# Editing a helical minibinder against a Streptomyces SH3 domain

An exposed tyrosine or tryptophan offers a binder a greasy surface to cover, but covering it can also strip water from nearby polar groups, which then need new partners. That is the problem posed by this site on an SH3 domain-containing protein from Streptomyces, where aromatic rings lie among charged and polar side chains on strands and loops.

The target sequence, which may be one domain of the full protein: MNRVVRLFTAGAALALAAAVQMAPTATAAETAACGVSAPDRDTRSYGQYFTQDVYLRNGPGWECDIIGQATTANNVDYHCTTGGFTYLRTASTKYGWVYNGYLVNGGTNVQC

The starting binder, 74 residues long: SLSKEELDRRLVERMRRRLNEFRRNPAAVGGSTARGRRAARAAARRGRTAADDDALVDALDDELEEVNAELKSQ

Predicted structure:
Amino acid sequence: MNRVVRLFTAGAALALAAAVQMAPTATAAETAACGVSAPDRDTRSYGQYFTQDVYLRNGPGWECDIIGQATTANNVDYHCTTGGFTYLRTASTKYGWVYNGYLVNGGTNVQC
Amino acid sequence: SLSKEELDRRLVERMRRRLNEFRRNPAAVGGSTARGRRAARAAARRGRTAADDDALVDALDDELEEVNAELKSQ
């Protein structure tokens, strides 16, 4: 008589759990988008700096191509952040993504 | 193999060392370009500015293809 209990618990709960499990990470931004720019959402003008010399990248990830270089002497205008990187423009008109750990104030808090 | 973050740290440190060599000794310019040597001498006269640093990194731009090749080989 106890065999019926196993069928009951398996049928109803699994359908809902499976639906929840299928939605998790297909949208995971693990698809690093290299070769991208981002909008200037941080309304501050120039006045930010790098805390060390840096490479600028073409996307918000360590895997993205290095497209330029900048130094602690550069003045910087932060645009927005995603993936732990900030998109920014230097006063010498270089654009690129830089790891937040190399940025004054840890980059911008404005999400892309 | 190295993580991408650790590889970045190594590449950045190499770049920083090359820039510091230019700042300390303009005559010992890596890359051997007249433009790079002129920029290093100008930086030494005026002190360090963003424009001087931008000119110095021009001597390193030719190396970015090699840097990216190393990044992708990991």
């Amino acid at each position: 008589m106890n065999r019926v209990v196993r069928l009951f618990t398996a049928g109803a709960a699994l359908a809902l759990a499976a639906a929840v499990q299928m939605a998790p990470t297909a949208t995971a931004a693990e698809t690093a988008a290299c070769g991208v720019s981002a909008p200037d959402r941080d309304t501050r003008s120039y006045g930010q700096y790098f805390t060390q010399d840096v490479y600028l990248r073409n996307g918000p990830g360590w895997e993205c191509d290095i497209i330029g270089q900048a130094t602690t002497a550069n003045n910087v205008d932060y645009h927005c952040t995603t993936g732990g990187f900030t998109y920014l423009r230097t006063a010498s008109t270089k654009y690129g993504w830089v790891y937040n750990g190399y940025l004054v104030n840890g980059g911008t808090n404005v999400q892309c | 193999s190295l993580s991408k973050e650790e590889l970045d740290r190594r590449l950045v440190e190499r770049m920083r060392r090359r820039l510091n060599e230019f700042r300390r000794n303009p005559a010992a310019v890596g890359g051997s370009t007249a433009r790079g040597r002129r920029a290093a001498r100008a930086a030494a006269r005026r002190g360090r500015t963003a424009a001087d640093d931008d000119a110095l990194v021009d001597a390193l731009d030719d190396e970015l293809e090699e840097v990216n090749a190393e990044l992708k080989s990991q």

The binder meets the target with helices 1 and 3. In each round, a script edits the running best, beginning with this design. Every structure and binding outcome here comes from a prediction model, and none is measured.

## Round 1: V67Y

The edit is V to Y at position 67, in helix 3, where valine packs on target Y55. Following this edit, the complex is predicted to be far less stable. The variant has no reliable pose, so its contacts are unknown. Perhaps a tyrosine ring is too large for the space valine fills.

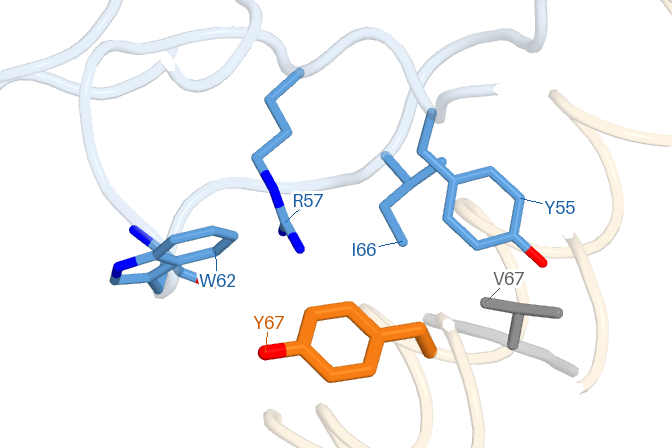
V67Y laid onto the earlier pose near target Y55, R57, W62 and I66, with the old side chain gray, the new one orange and target residues blue. These views use one predicted model apiece and draw its polar contacts as dashes; the text counts only contacts that most of the models share.

## Round 2: K4D, L11Y and D53I

The edits are K to D at position 4, L to Y at 11, and D to I at 53. In helix 1, K4 rests on target W62, while L11 packs on target Y55 and shares a backbone hydrogen bond with it. In helix 3, the binder's D53 touches and hydrogen-bonds to target T71.

One would expect this variant to bind far more weakly than the running best. The model cannot place it with confidence, and this round alone cannot say which edit is responsible.

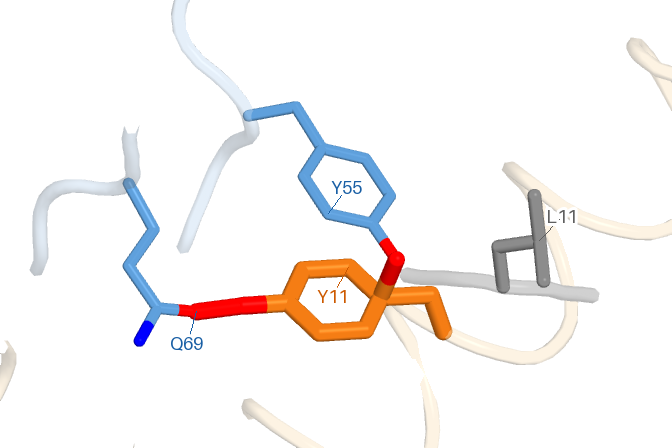
L11Y with target Y55 and Q69.

## Round 3: L64Y

The edit is L to Y at position 64, in helix 3, where leucine only grazes target Y55 and the stretch from I66 to Q69. Predicted binding strength is lower than for the running best.

The tyrosine packs on target I66, I67 and Q69, while binder D54 trades its hydrogen bond to target N74 for a salt bridge with target K94. The ring may fit only by nudging the helix, so closer contact need not mean a better fit.

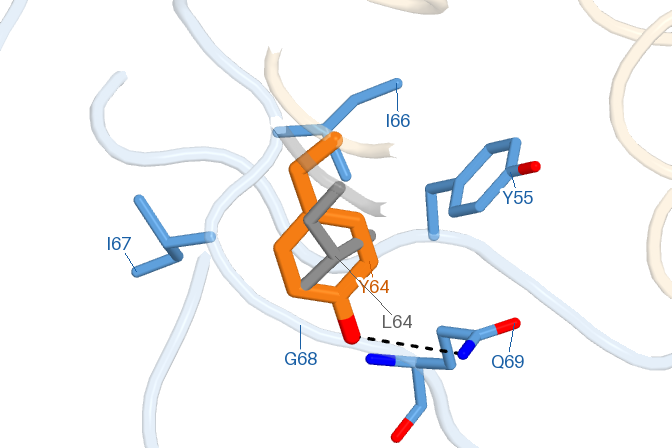
L64Y with target Y55, I66, I67, G68 and Q69.

## Round 4: R46G

The edit is R to G at position 46, a loop residue with no lasting target contact. In the model, this variant associates more readily, and it becomes the running best.

Glycine makes no steady contact either, and binder R16 stops packing on target D53. The contacts do not explain the gain, though glycine's flexibility might help the loop position the helices.

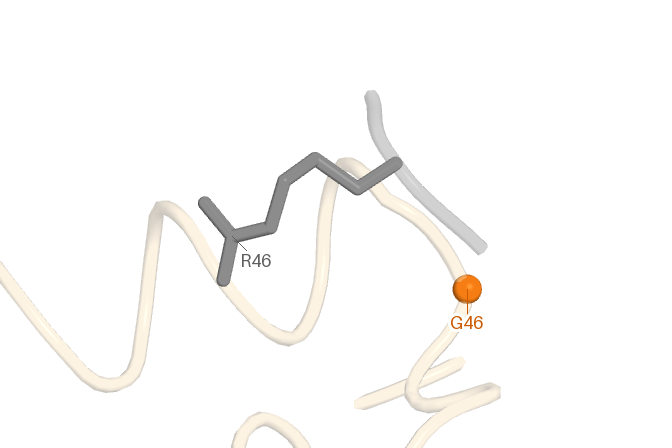
R46G, with the old binder laid onto the new pose and no target residue near enough to draw.

## Round 5: R9V, V12N and N68H

The edits are R to V at position 9, V to N at 12, and N to H at 68. In helix 1, R9 brushes target Y102, and V12 packs on target D53 and Y55. In helix 3, N68 lies against target D65 and I66 and hydrogen-bonds to the I66 backbone.

Predicted affinity falls sharply, and no trustworthy pose emerges. Putting a polar amide against a ring could be costly, as could disturbing the bond to the target backbone, but the effects cannot be separated.

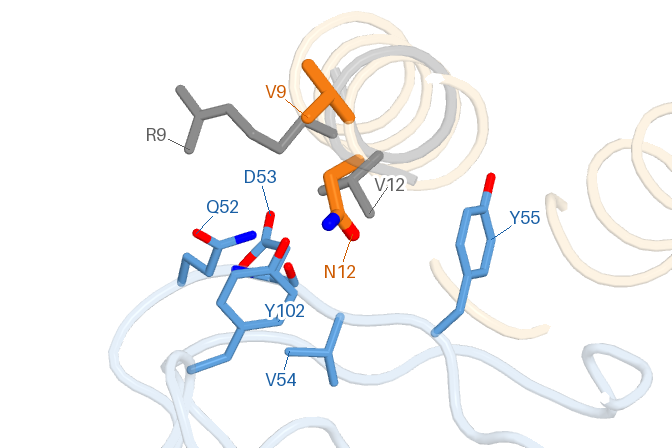
V12N and R9V laid onto the earlier pose near target Q52, D53, V54, Y55 and Y102.

## Round 6: L64V

The edit is L to V at position 64, replacing the leucine that skims target Y55 and I66 through Q69. The computed outcome is negative for binding.

Valine packs on target I66, but binder D61 loses its hydrogen bond to target Q69. Both a larger and a smaller residue have now cost a polar contact elsewhere on helix 3, suggesting that leucine's shape helps seat it.

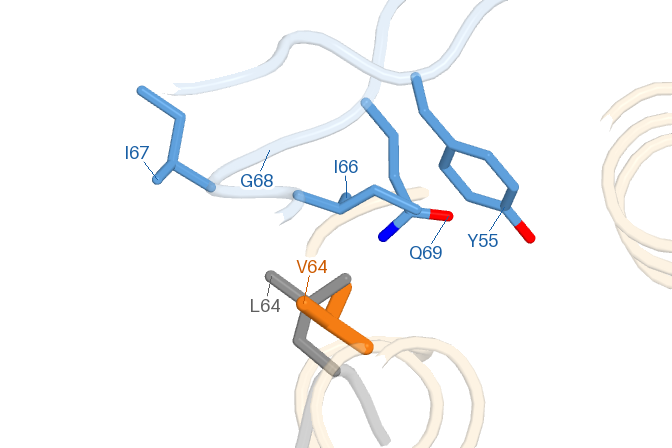
L64V with target Y55, I66, I67, G68 and Q69.

## Round 7: D58N, D61Q and L71P

The edits, all in helix 3, are D to N at position 58, D to Q at 61, and L to P at 71. D58 forms a salt bridge with target K94, D61 hydrogen-bonds to target Q69, and L71 packs on target I66.

With these edits, the modelled complex is much less stable, and its pose is uncertain. The amides remove negative charges and proline tends to break helices, so any of the three could contribute.

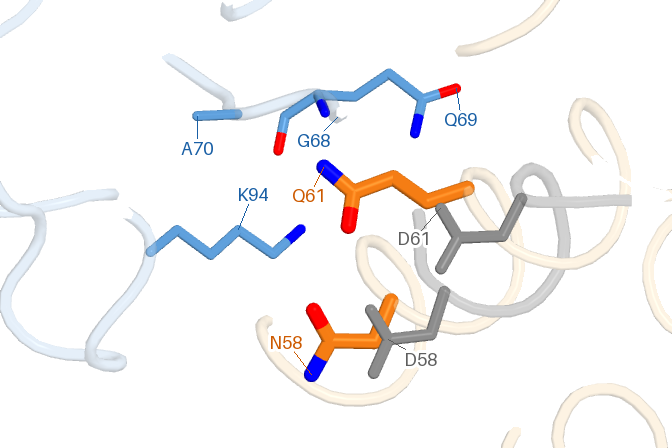
D61Q and D58N laid onto the earlier pose near target G68, Q69, A70 and K94.

## Round 8: D8T

The edit is D to T at position 8, in helix 1. The aspartate forms a salt bridge with target R57, packs on target W62 and hydrogen-bonds to target Y102.

One would expect the variant to bind far more weakly, and the model finds no dependable pose. Neutral threonine cannot replace the salt bridge, which points to this carboxylate as an anchor.

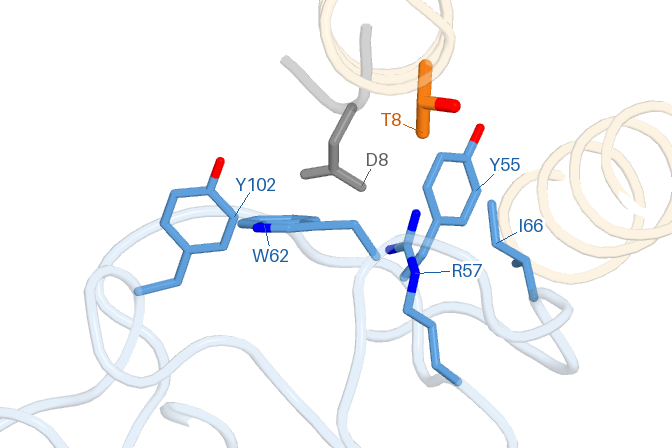
D8T laid onto the earlier pose near target Y55, R57, W62, I66 and Y102.

## Round 9: R9Q

The edit is R to Q at position 9, where arginine makes only glancing contact with target Y102. Predicted binding strength seems about level with the running best, so the edit is not kept.

Glutamine packs on target Y102 and hydrogen-bonds to it and to target Q52. Such bonds may do little more than replace bonds to water.

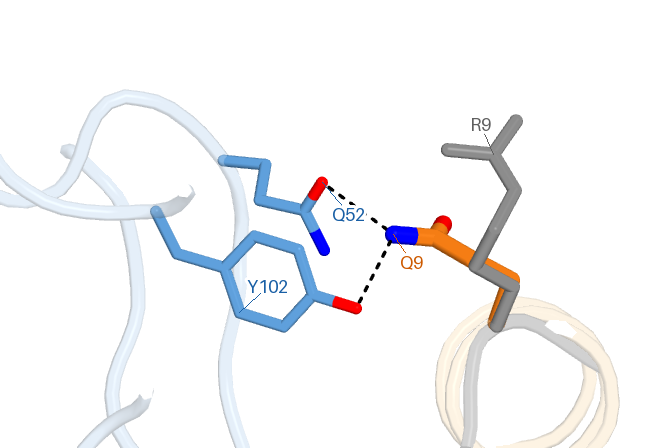
R9Q with target Q52 and Y102.

## Round 10: K4T

The edit is K to T at position 4, where lysine lies against target W62. In the model, the variant associates about as readily as the running best, which stays in place.

Threonine also packs on that tryptophan, and binder L60 gains contact with target Q69. A positive charge appears unnecessary here.

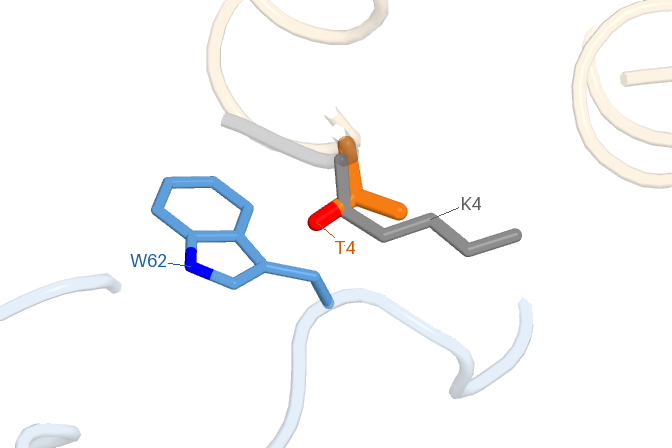
K4T with target W62.

## Round 11: M15G

The edit is M to G at position 15, in helix 1, where methionine packs on target D53, Y55 and Q69. Predicted affinity is reduced.

Glycine hardly reaches target Y55. Binder L60 now packs on target Q69 and binder L64 on target Y55, but this apparently cannot make up for the missing side chain. Glycine may also loosen the helix.

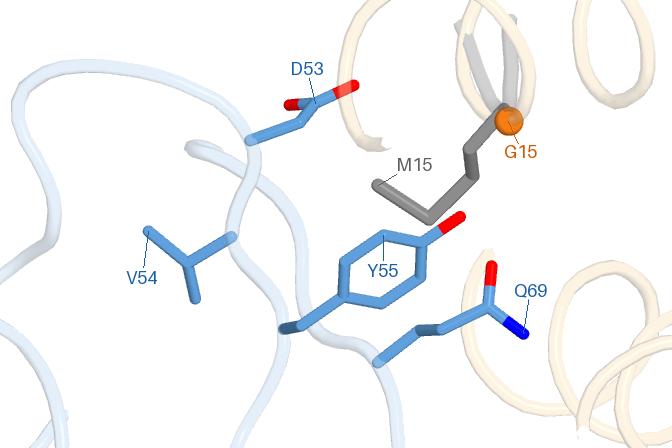
M15G with target D53, V54, Y55 and Q69.

## Round 12: R9Q, V12L and M15F

The edits are R to Q at position 9, V to L at 12, and M to F at 15. R9 brushes target Y102, V12 and M15 both pack on target D53 and Y55, and M15 also meets target Q69. The computed outcome is positive for binding, and all three edits enter the running best.

Q9 again bonds to target Q52 and Y102, and L12 packs on target V54 and Y55. F15 keeps methionine's partners and extends to target A70 and T71, while binder D53 stops packing on that threonine. Since R9Q alone changed little, the larger hydrophobic side chains probably fill the space around target Y55 better, though neither can be credited individually.

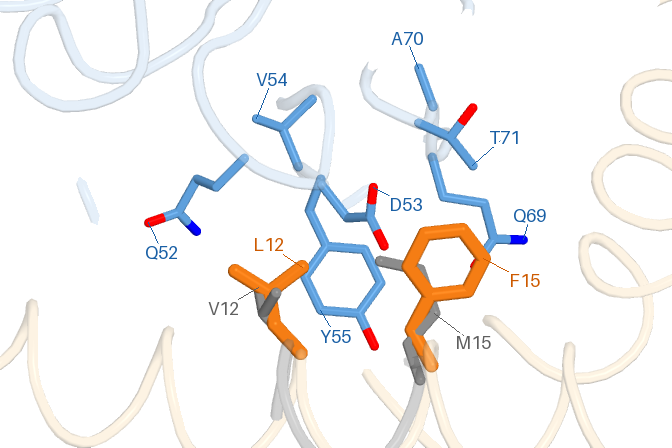
M15F and V12L with target Q52, D53, V54, Y55, Q69, A70 and T71.

## Round 13: D61L

The edit is D to L at position 61, where aspartate hydrogen-bonds to target Q69. Following this edit, the complex is predicted to be far less stable, with no convincing pose.

Leucine's side chain cannot hydrogen-bond, and glutamine, also tried here in round 7, lacks aspartate's charge and short reach. This spot likely needs a precisely placed acceptor.

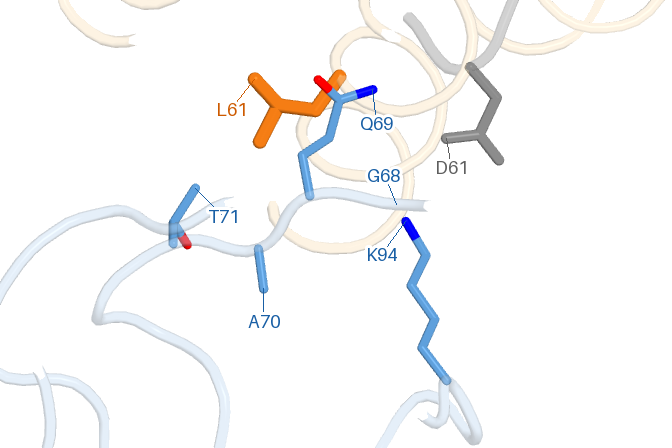
D61L laid onto the earlier pose near target G68, Q69, A70, T71 and K94.

## Round 14: L11Y

The edit is L to Y at position 11, where leucine packs on target Y55 and shares a backbone hydrogen bond with it. One would expect this variant to bind about as tightly as the running best, and it is not carried forward.

Tyrosine preserves both interactions. Binder L64 gains packing on target I66, G68 and Q69, but binder F15 loses target Y55 and A70, and binder V67 loses target Y55. The ring seems to redistribute packing without improving it.

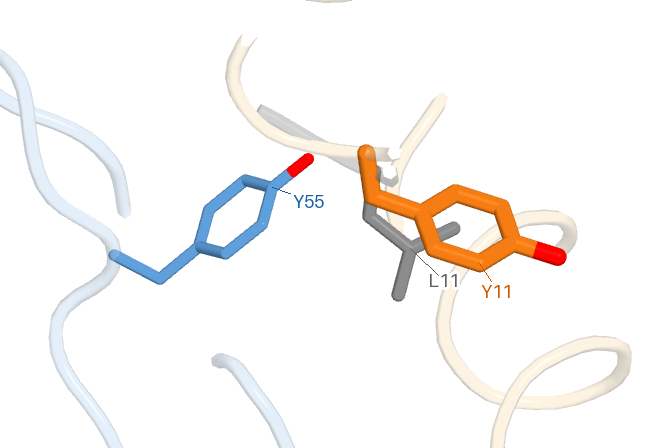
L11Y with target Y55.

## Round 15: L12P

The edit is L to P at position 12, where leucine sits against target V54 and Y55. Predicted binding strength is far lower than for the running best.

Proline only skims target Q52, D53 and Y55, and binder Q9 loses its hold on target Q52 and Y102, although binder L64 gains packing on target Y55 and Q69. Proline probably distorts helix 1 as well as removing hydrophobic bulk.

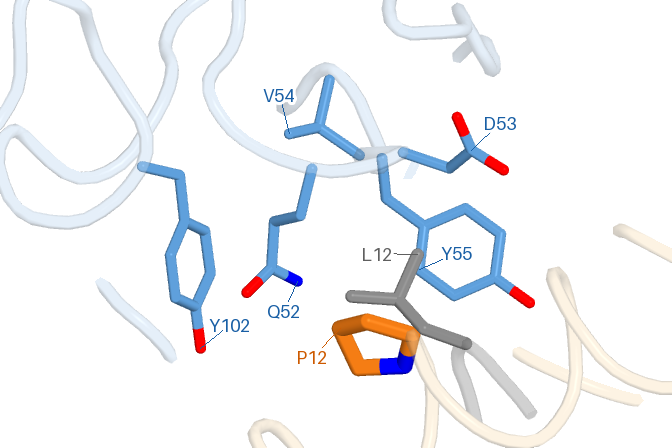
L12P with target Q52, D53, V54, Y55 and Y102.

## Round 16: D53I

The edit is D to I at position 53 of the binder, where aspartate hydrogen-bonds to target T71. In the model, the variant associates more readily, and it becomes the running best.

Isoleucine packs on target T71, and binder E5 gains contact with target Y102. Threonine carries a methyl group as well as a hydroxyl, so nonpolar contact may suit it better than a charged partner. With D53I and L11Y each tolerated alone, suspicion for round 2 falls on K4D, although the combination or the earlier background could also be responsible.

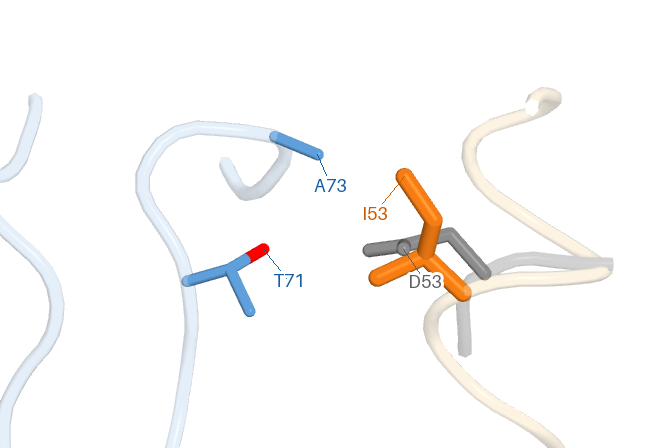
D53I with target T71 and A73.

## What this target wants

The best design overall carries R9Q, V12L, M15F, R46G and D53I. It has a confidently modelled interface and is predicted to bind far better than the start.

Its sequence: SLSKEELDQRLLERFRRRLNEFRRNPAAVGGSTARGRRAARAAARGGRTAADIDALVDALDDELEEVNAELKSQ

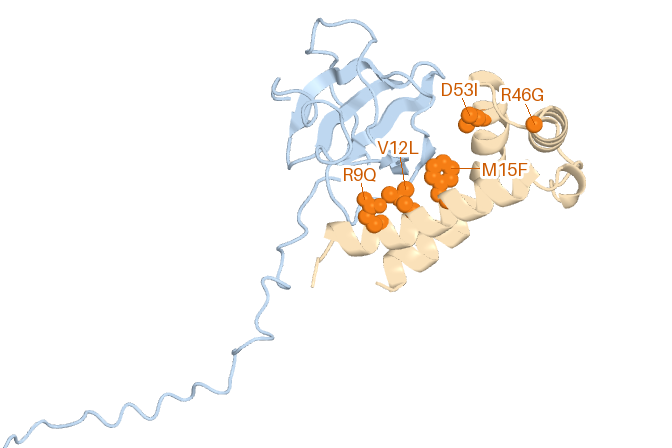
The final complex, with the target pale blue, the binder pale orange and side chains that differ from the start as orange spheres.

The predictions favor hydrophobic cover for target Y55, supplied by binder L11, L12, F15 and V67. Leucine at 12 and phenylalanine at 15 are favored as a set with glutamine at 9, and isoleucine at 53 suits target T71. Size matters position by position: 11 accepts tyrosine, 67 prefers valine to it, and 64 prefers leucine to either.

Around this patch, the predictions favor keeping aspartate at binder position 8, facing target R57 and Y102, and at 61, facing target Q69. Binder D58 pairs with target K94, and binder N68 bonds to the backbone of target I66, though neither was edited alone. Position 4 takes lysine or threonine against target W62, and glycine is preferred to arginine at loop position 46 for reasons that remain unclear.

The modelled outcomes argue against removing the carboxylates at 8 and 61, stripping the side chain from 15, or putting proline into the contact helices. They also caution against judging an edit by its new contacts alone, since these can come at the expense of others.